# Designing an antibody against a Slackia carrier protein-like domain

A loop glutamate, flanked by two glycines, marks the site where an antibody Fv is modelled against the putative Se/S carrier protein-like domain-containing protein of Slackia heliotrinireducens. Every structure and binding outcome here comes from prediction, and none has been measured.

Target sequence: MKLFKRSEGTKETLFVTFDTTTDALSFKAHAQSLGLEGKLGMIPRSLSADCGMAWEEPDRNEERLVEAIRSEGEGCHGPHRI

Starting antibody: VH: QVQLQESGPGLVAPSQSLSITCTVSGFSLTIRRVNWVRQPPGKGLEWLGMIDKGGSTTYNSALKSRLSISKDNSKSQVFLKMNSLHTDDTARYYCARIVAGAFLYWGQGTTLTVSS VL: DIVLTQSPASLSASVGETVTITCRASGNLNGVVAWYQQKQGKSPQLLVYSASYLADGVPSRFSGSGSGTQYSLKINSLQPEDFGSYYCQHYKNRRATFGGGTKLEIK

HC and LC mark the antibody's heavy and light chains, each numbered sequentially; residues without a chain label belong to the target. That glutamate, E74, starts in a salt bridge with HC R33. Each variant is built from, and compared with, the best design so far.

## Variant 1

Q: LC S50, in CDR-L2, rests against G78 and hydrogen-bonds to its backbone. Would LC S50K be a step backward?

A: Yes, predicted binding worsens, and the substitution is dropped. The variant has no reliable placement on the target. Serine probably suits this close approach to the backbone, where a long, charged lysine is hard to accommodate.

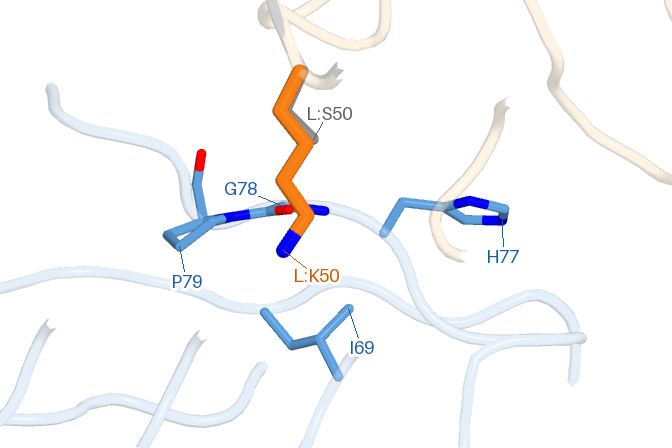
LC S50K laid onto the earlier design's pose near H77, G78 and P79, with the old side chain gray, the new one orange and target residues blue. The close-ups each come from a single predicted structure, whose polar contacts are dashed; the text goes by what most predictions agree on, which may be fewer bonds.

## Variant 2

Q: LC R94, in CDR-L3, only grazes D19. True or false: LC R94M would cost the antibody some binding.

A: False; it is predicted to gain binding, and LC R94M is carried forward. The methionine brushes T20, too light a contact to explain the gain. The arginine had no salt bridge to lose, so its charge may have been of little use.

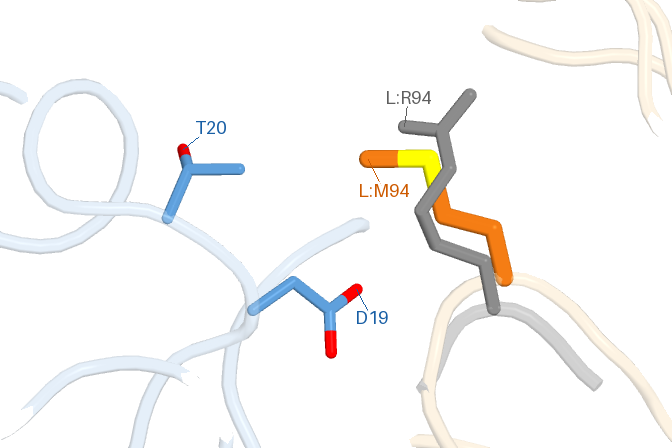
LC R94M beside D19 and T20.

## Variant 3

Q: HC I31, in CDR-H1, makes glancing contact with E74. Which binds more tightly, HC I31S or the best design so far?

A: Neither; they look equivalent in prediction, so the isoleucine stays. Serine touches E74 just as lightly. Since a greasy side chain and a small polar one perform alike, this position seems peripheral.

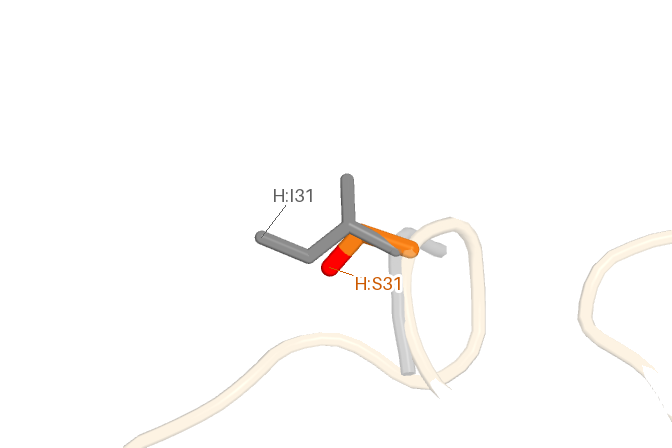
HC I31S, with no target residue close enough to be drawn.

## Variant 4

Q: HC G101, in CDR-H3, lies lightly against G73, C76 and H77. How does HC G101F fare?

A: It fares far worse in predicted binding and is set aside. No dependable complex emerges. Lacking a side chain, glycine lets two loops approach closely, and a phenyl ring likely crowds the target or distorts CDR-H3.

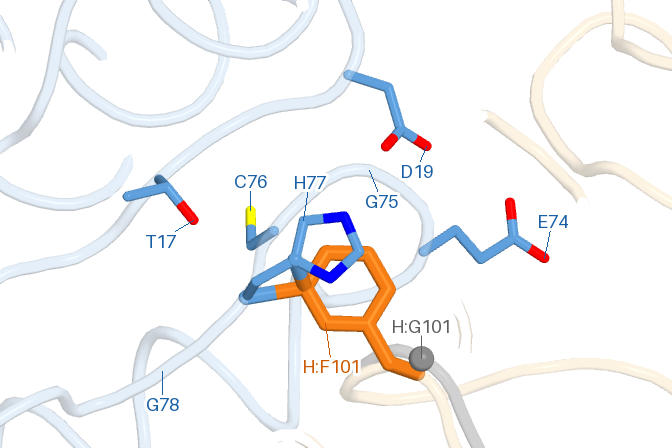
HC G101F beside T17, D19 and the stretch from E74 to G78.

## Variant 5

Q: LC G31, in CDR-L1, has no lasting target contact. In CDR-L3, LC K92 skims S48, while LC N93 sits against D50 and hydrogen-bonds to it through its own backbone. Is the interaction likely to be reinforced by LC G31L/K92G/N93S?

A: No, it is predicted to stay much as it is, and none of the three is kept. The leucine settles against H80, the glycine loses touch with the target, and the serine only grazes D50. LC S50 gains a hydrogen bond to the P79 backbone, while LC N30 loses its backbone bond to H80. Gains and losses may cancel, but the individual effects cannot be separated.

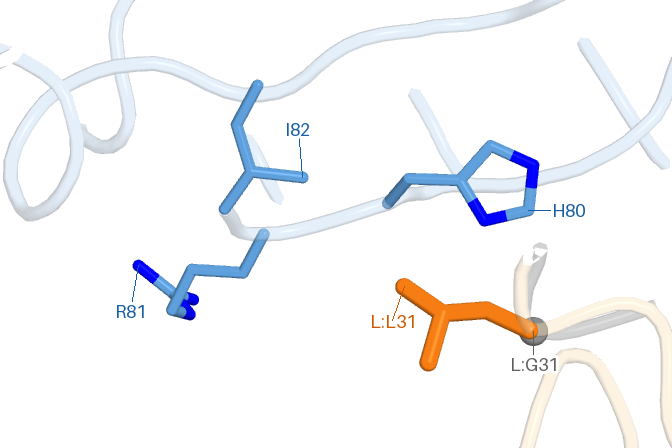
LC G31L near H80, R81 and I82.

## Variant 6

Q: LC Y53, in CDR-L2, hydrogen-bonds to E62 and lies against E62, V66 and P79. Would LC Y53V be a step backward?

A: Yes, predicted binding worsens sharply, so the tyrosine stays. The variant's position on the target becomes uncertain. Valine has no hydroxyl to offer E62 and is probably too short to cover the nonpolar surface of V66 and P79.

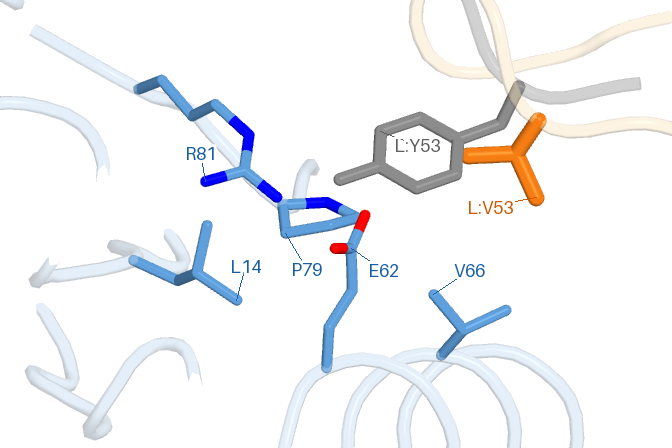
LC Y53V with L14, E62, V66, P79 and R81.

## Variant 7

Q: HC R33, in CDR-H1, forms salt bridges with D19, D23 and E74, and also holds E74 through packing and a backbone hydrogen bond. HC I98, in CDR-H3, leans on E74, and LC D56, in CDR-L2, pairs with R70. True or false: HC R33Q/I98L with LC D56L would cost some binding.

A: True; the predicted loss is large, and all three are discarded. No convincing arrangement with the target remains. Removing charged partners for both the acidic cluster and R70 is a plausible cause, though no single substitution can be blamed.

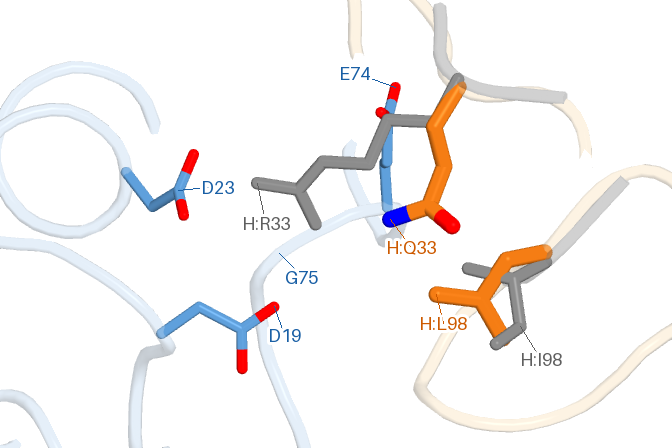
HC R33Q/I98L laid onto the earlier design's pose near D19, D23, E74 and G75.

## Variant 8

Q: LC Y53 still bonds to E62 and covers V66 and P79. Which binds more tightly, LC Y53M or the best design so far?

A: The best design so far is predicted to, and it stands. The variant cannot be placed reliably. Methionine has more reach than valine, perhaps explaining the milder loss, but supplies neither a flat ring nor a hydrogen-bond donor.

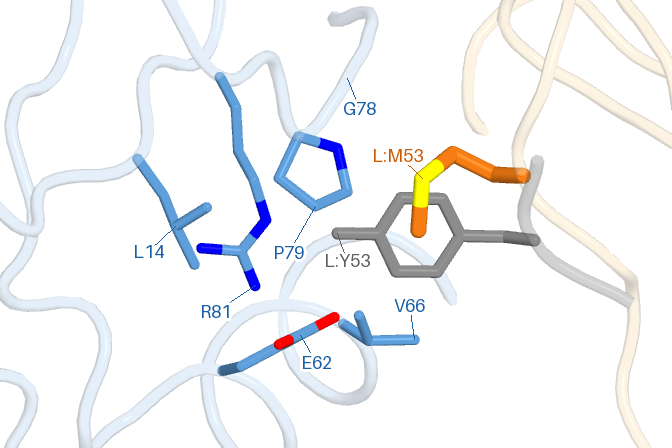
LC Y53M with E62, V66, G78 and P79.

## Variant 9

Q: HC R32, in CDR-H1, currently lies against E74. How does HC R32Q fare?

A: It fares far worse in predicted binding and is not adopted. No well-defined complex is found. One packing contact hardly explains so large a loss; arginine's positive charge may matter beside the acidic E72 and E74.

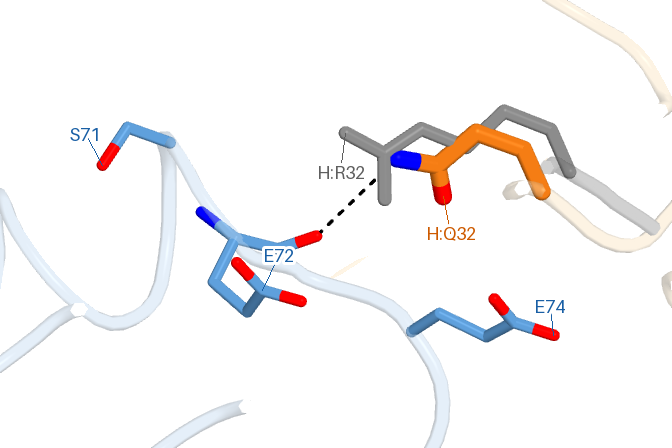
HC R32Q near S71, E72 and E74.

## Variant 10

Q: HC R32 rests on E74, and HC R33 bridges D19, D23 and E74. LC N30, in CDR-L1, contacts L47 and hydrogen-bonds to the S48 backbone and, through its own backbone, to H80. Is the interaction likely to be reinforced by HC R32H/R33N with LC N30D?

A: No, it is predicted to be badly undermined, and none is retained. The antibody finds no settled position. Two positive charges go and a negative one arrives, which probably suits this acidic site poorly. Aspartate's side chain also cannot donate a hydrogen bond as asparagine's can. Their separate contributions are unknown.

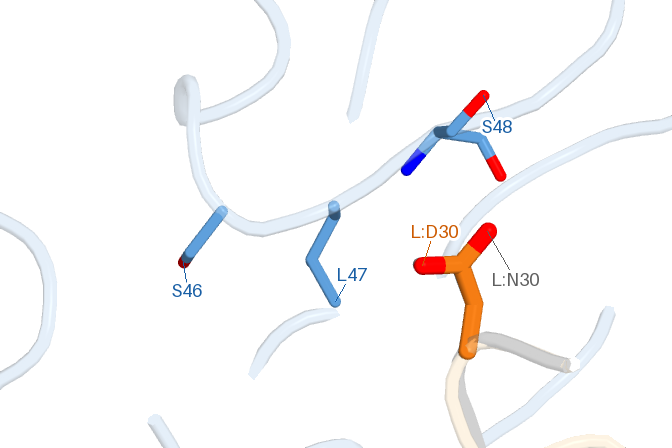
LC N30D laid onto the earlier design's pose beside S46, L47 and S48.

## Variant 11

Q: HC I98, in CDR-H3, presses against E74. Would HC I98T be a step backward?

A: No, it is a predicted step forward, and HC I98T joins LC R94M. Threonine makes only faint contact with E74, so added contact does not explain the gain. A smaller, polar neighbor may suit the charged glutamate better while preserving isoleucine's branched shape.

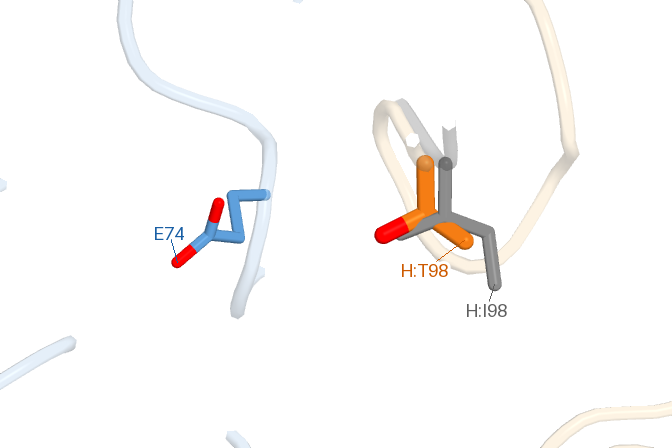
HC I98T beside E74.

## Variant 12

Q: LC V32, in CDR-L1, sits against H77. True or false: LC V32Y would cost some binding.

A: False; binding is predicted to improve, and LC V32Y is kept. Tyrosine hydrogen-bonds to T17 and the S48 backbone while nestling against S48, H77 and H80. LC N30 loses its bond to S48, and LC S50 shifts its bond from the backbone of G78 to that of P79. The ring likely fills space between the histidines, carrying its hydroxyl to partners beyond valine's reach.

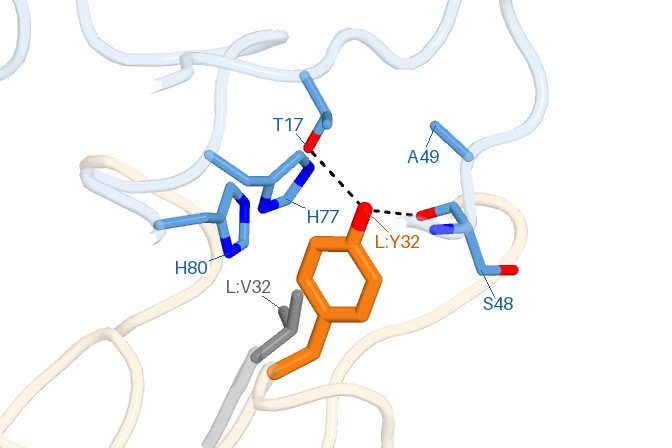
LC V32Y among T17, S48, A49, H77 and H80.

## Variant 13

Q: HC L104, in CDR-H3, just brushes R70, while LC A55 in CDR-L2 and LC A96 in CDR-L3 make no consistent target contact. Which binds more tightly, HC L104A with LC A55E/A96G or the best design so far?

A: The variant is predicted to, and all three substitutions are carried forward. LC E55 forms a salt bridge with R70; the new alanine and glycine have no stable target contacts. LC N30 regains contacts with L47, S48 and H80. Meanwhile, HC R32 loses its packing against E74, HC R33 its bridge to D23, and HC A100 its backbone bond to G73. The new charge pair is a plausible contributor, but its effect is not isolated.

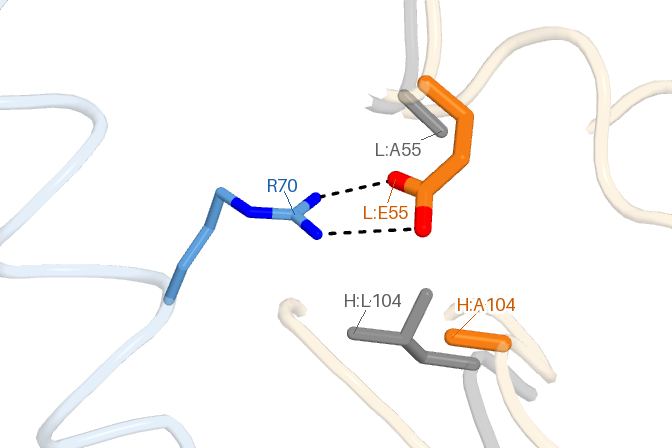
LC A55E and HC L104A near R70.

## Variant 14

Q: LC Y53 retains its hydrogen bond to E62 and its packing against E62, V66 and P79. How does LC Y53H fare?

A: It fares far worse in predicted binding, so tyrosine remains. Histidine only skims those three residues, and LC K92 loses a hydrogen bond to S48. Its ring is aromatic but shorter and more polar. Together with valine and methionine, this suggests that the position needs both tyrosine's broad ring and its far-reaching hydroxyl.

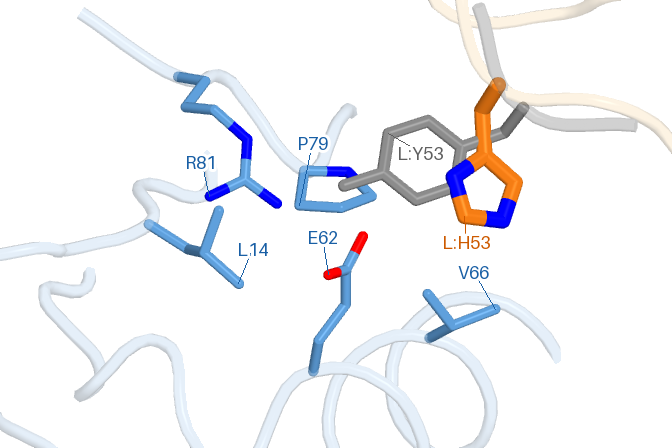
LC Y53H with L14, E62, V66, P79 and R81.

## Variant 15

Q: HC V99, in CDR-H3, lies against R70. Is the interaction likely to be reinforced by HC V99I?

A: No, it is predicted to be left about as it is, and valine stays. Isoleucine contacts R70 too, so either branched side chain seems adequate. HC R32 gains packing and a salt bridge with E74, and HC T98 gains a hydrogen bond to it, yet these bring no clear benefit.

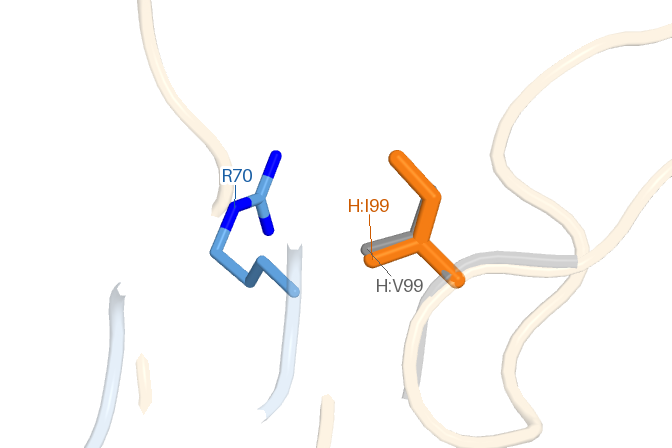
HC V99I beside R70.

## What this target wants

The best design overall is variant 13, carrying HC I98T/L104A and LC V32Y/A55E/R94M/A96G. Its interface is modelled with confidence, and its predicted binding is far better than the starting antibody's.

Final antibody: VH: QVQLQESGPGLVAPSQSLSITCTVSGFSLTIRRVNWVRQPPGKGLEWLGMIDKGGSTTYNSALKSRLSISKDNSKSQVFLKMNSLHTDDTARYYCARTVAGAFAYWGQGTTLTVSS VL: DIVLTQSPASLSASVGETVTITCRASGNLNGYVAWYQQKQGKSPQLLVYSASYLEDGVPSRFSGSGSGTQYSLKINSLQPEDFGSYYCQHYKNMRGTFGGGTKLEIK

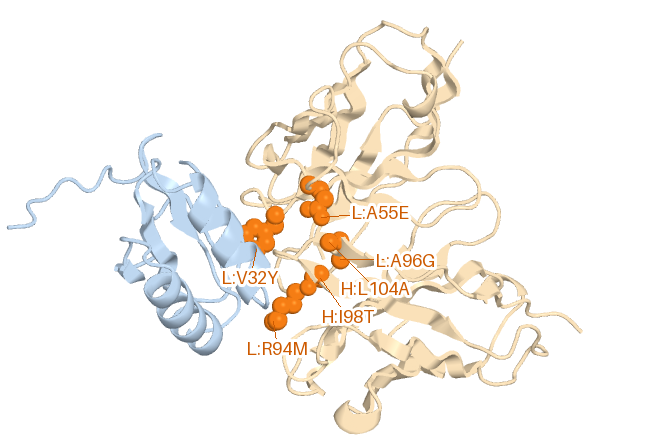
The whole final complex, with the target pale blue, the antibody pale orange and side chains that differ from the start as orange spheres.

The predictions favor positive charge facing the acidic patch. HC R33 bridges D19 and E74, HC K53 pairs with D23, and HC R32 bonds to the S71 backbone. R70 is met by an acidic side chain at LC E55 and a branched nonpolar one at HC V99.

They also favor two tyrosines that combine packing with hydrogen bonding: LC Y53 against E62, V66 and P79, and LC Y32 against H77 and H80, reaching T17. LC Y91 adds packing against H77, while LC N30, LC K92 and LC N93 supply hydrogen bonds to S48 and D50. At the lighter contacts, threonine is preferred to isoleucine at HC 98, and methionine to arginine at LC 94, where it finally rests against D19.

The predictions argue against replacing LC Y53, stripping the CDR-H1 arginines, or putting large side chains at HC G101 and LC S50, where the antibody comes close to the target's loop.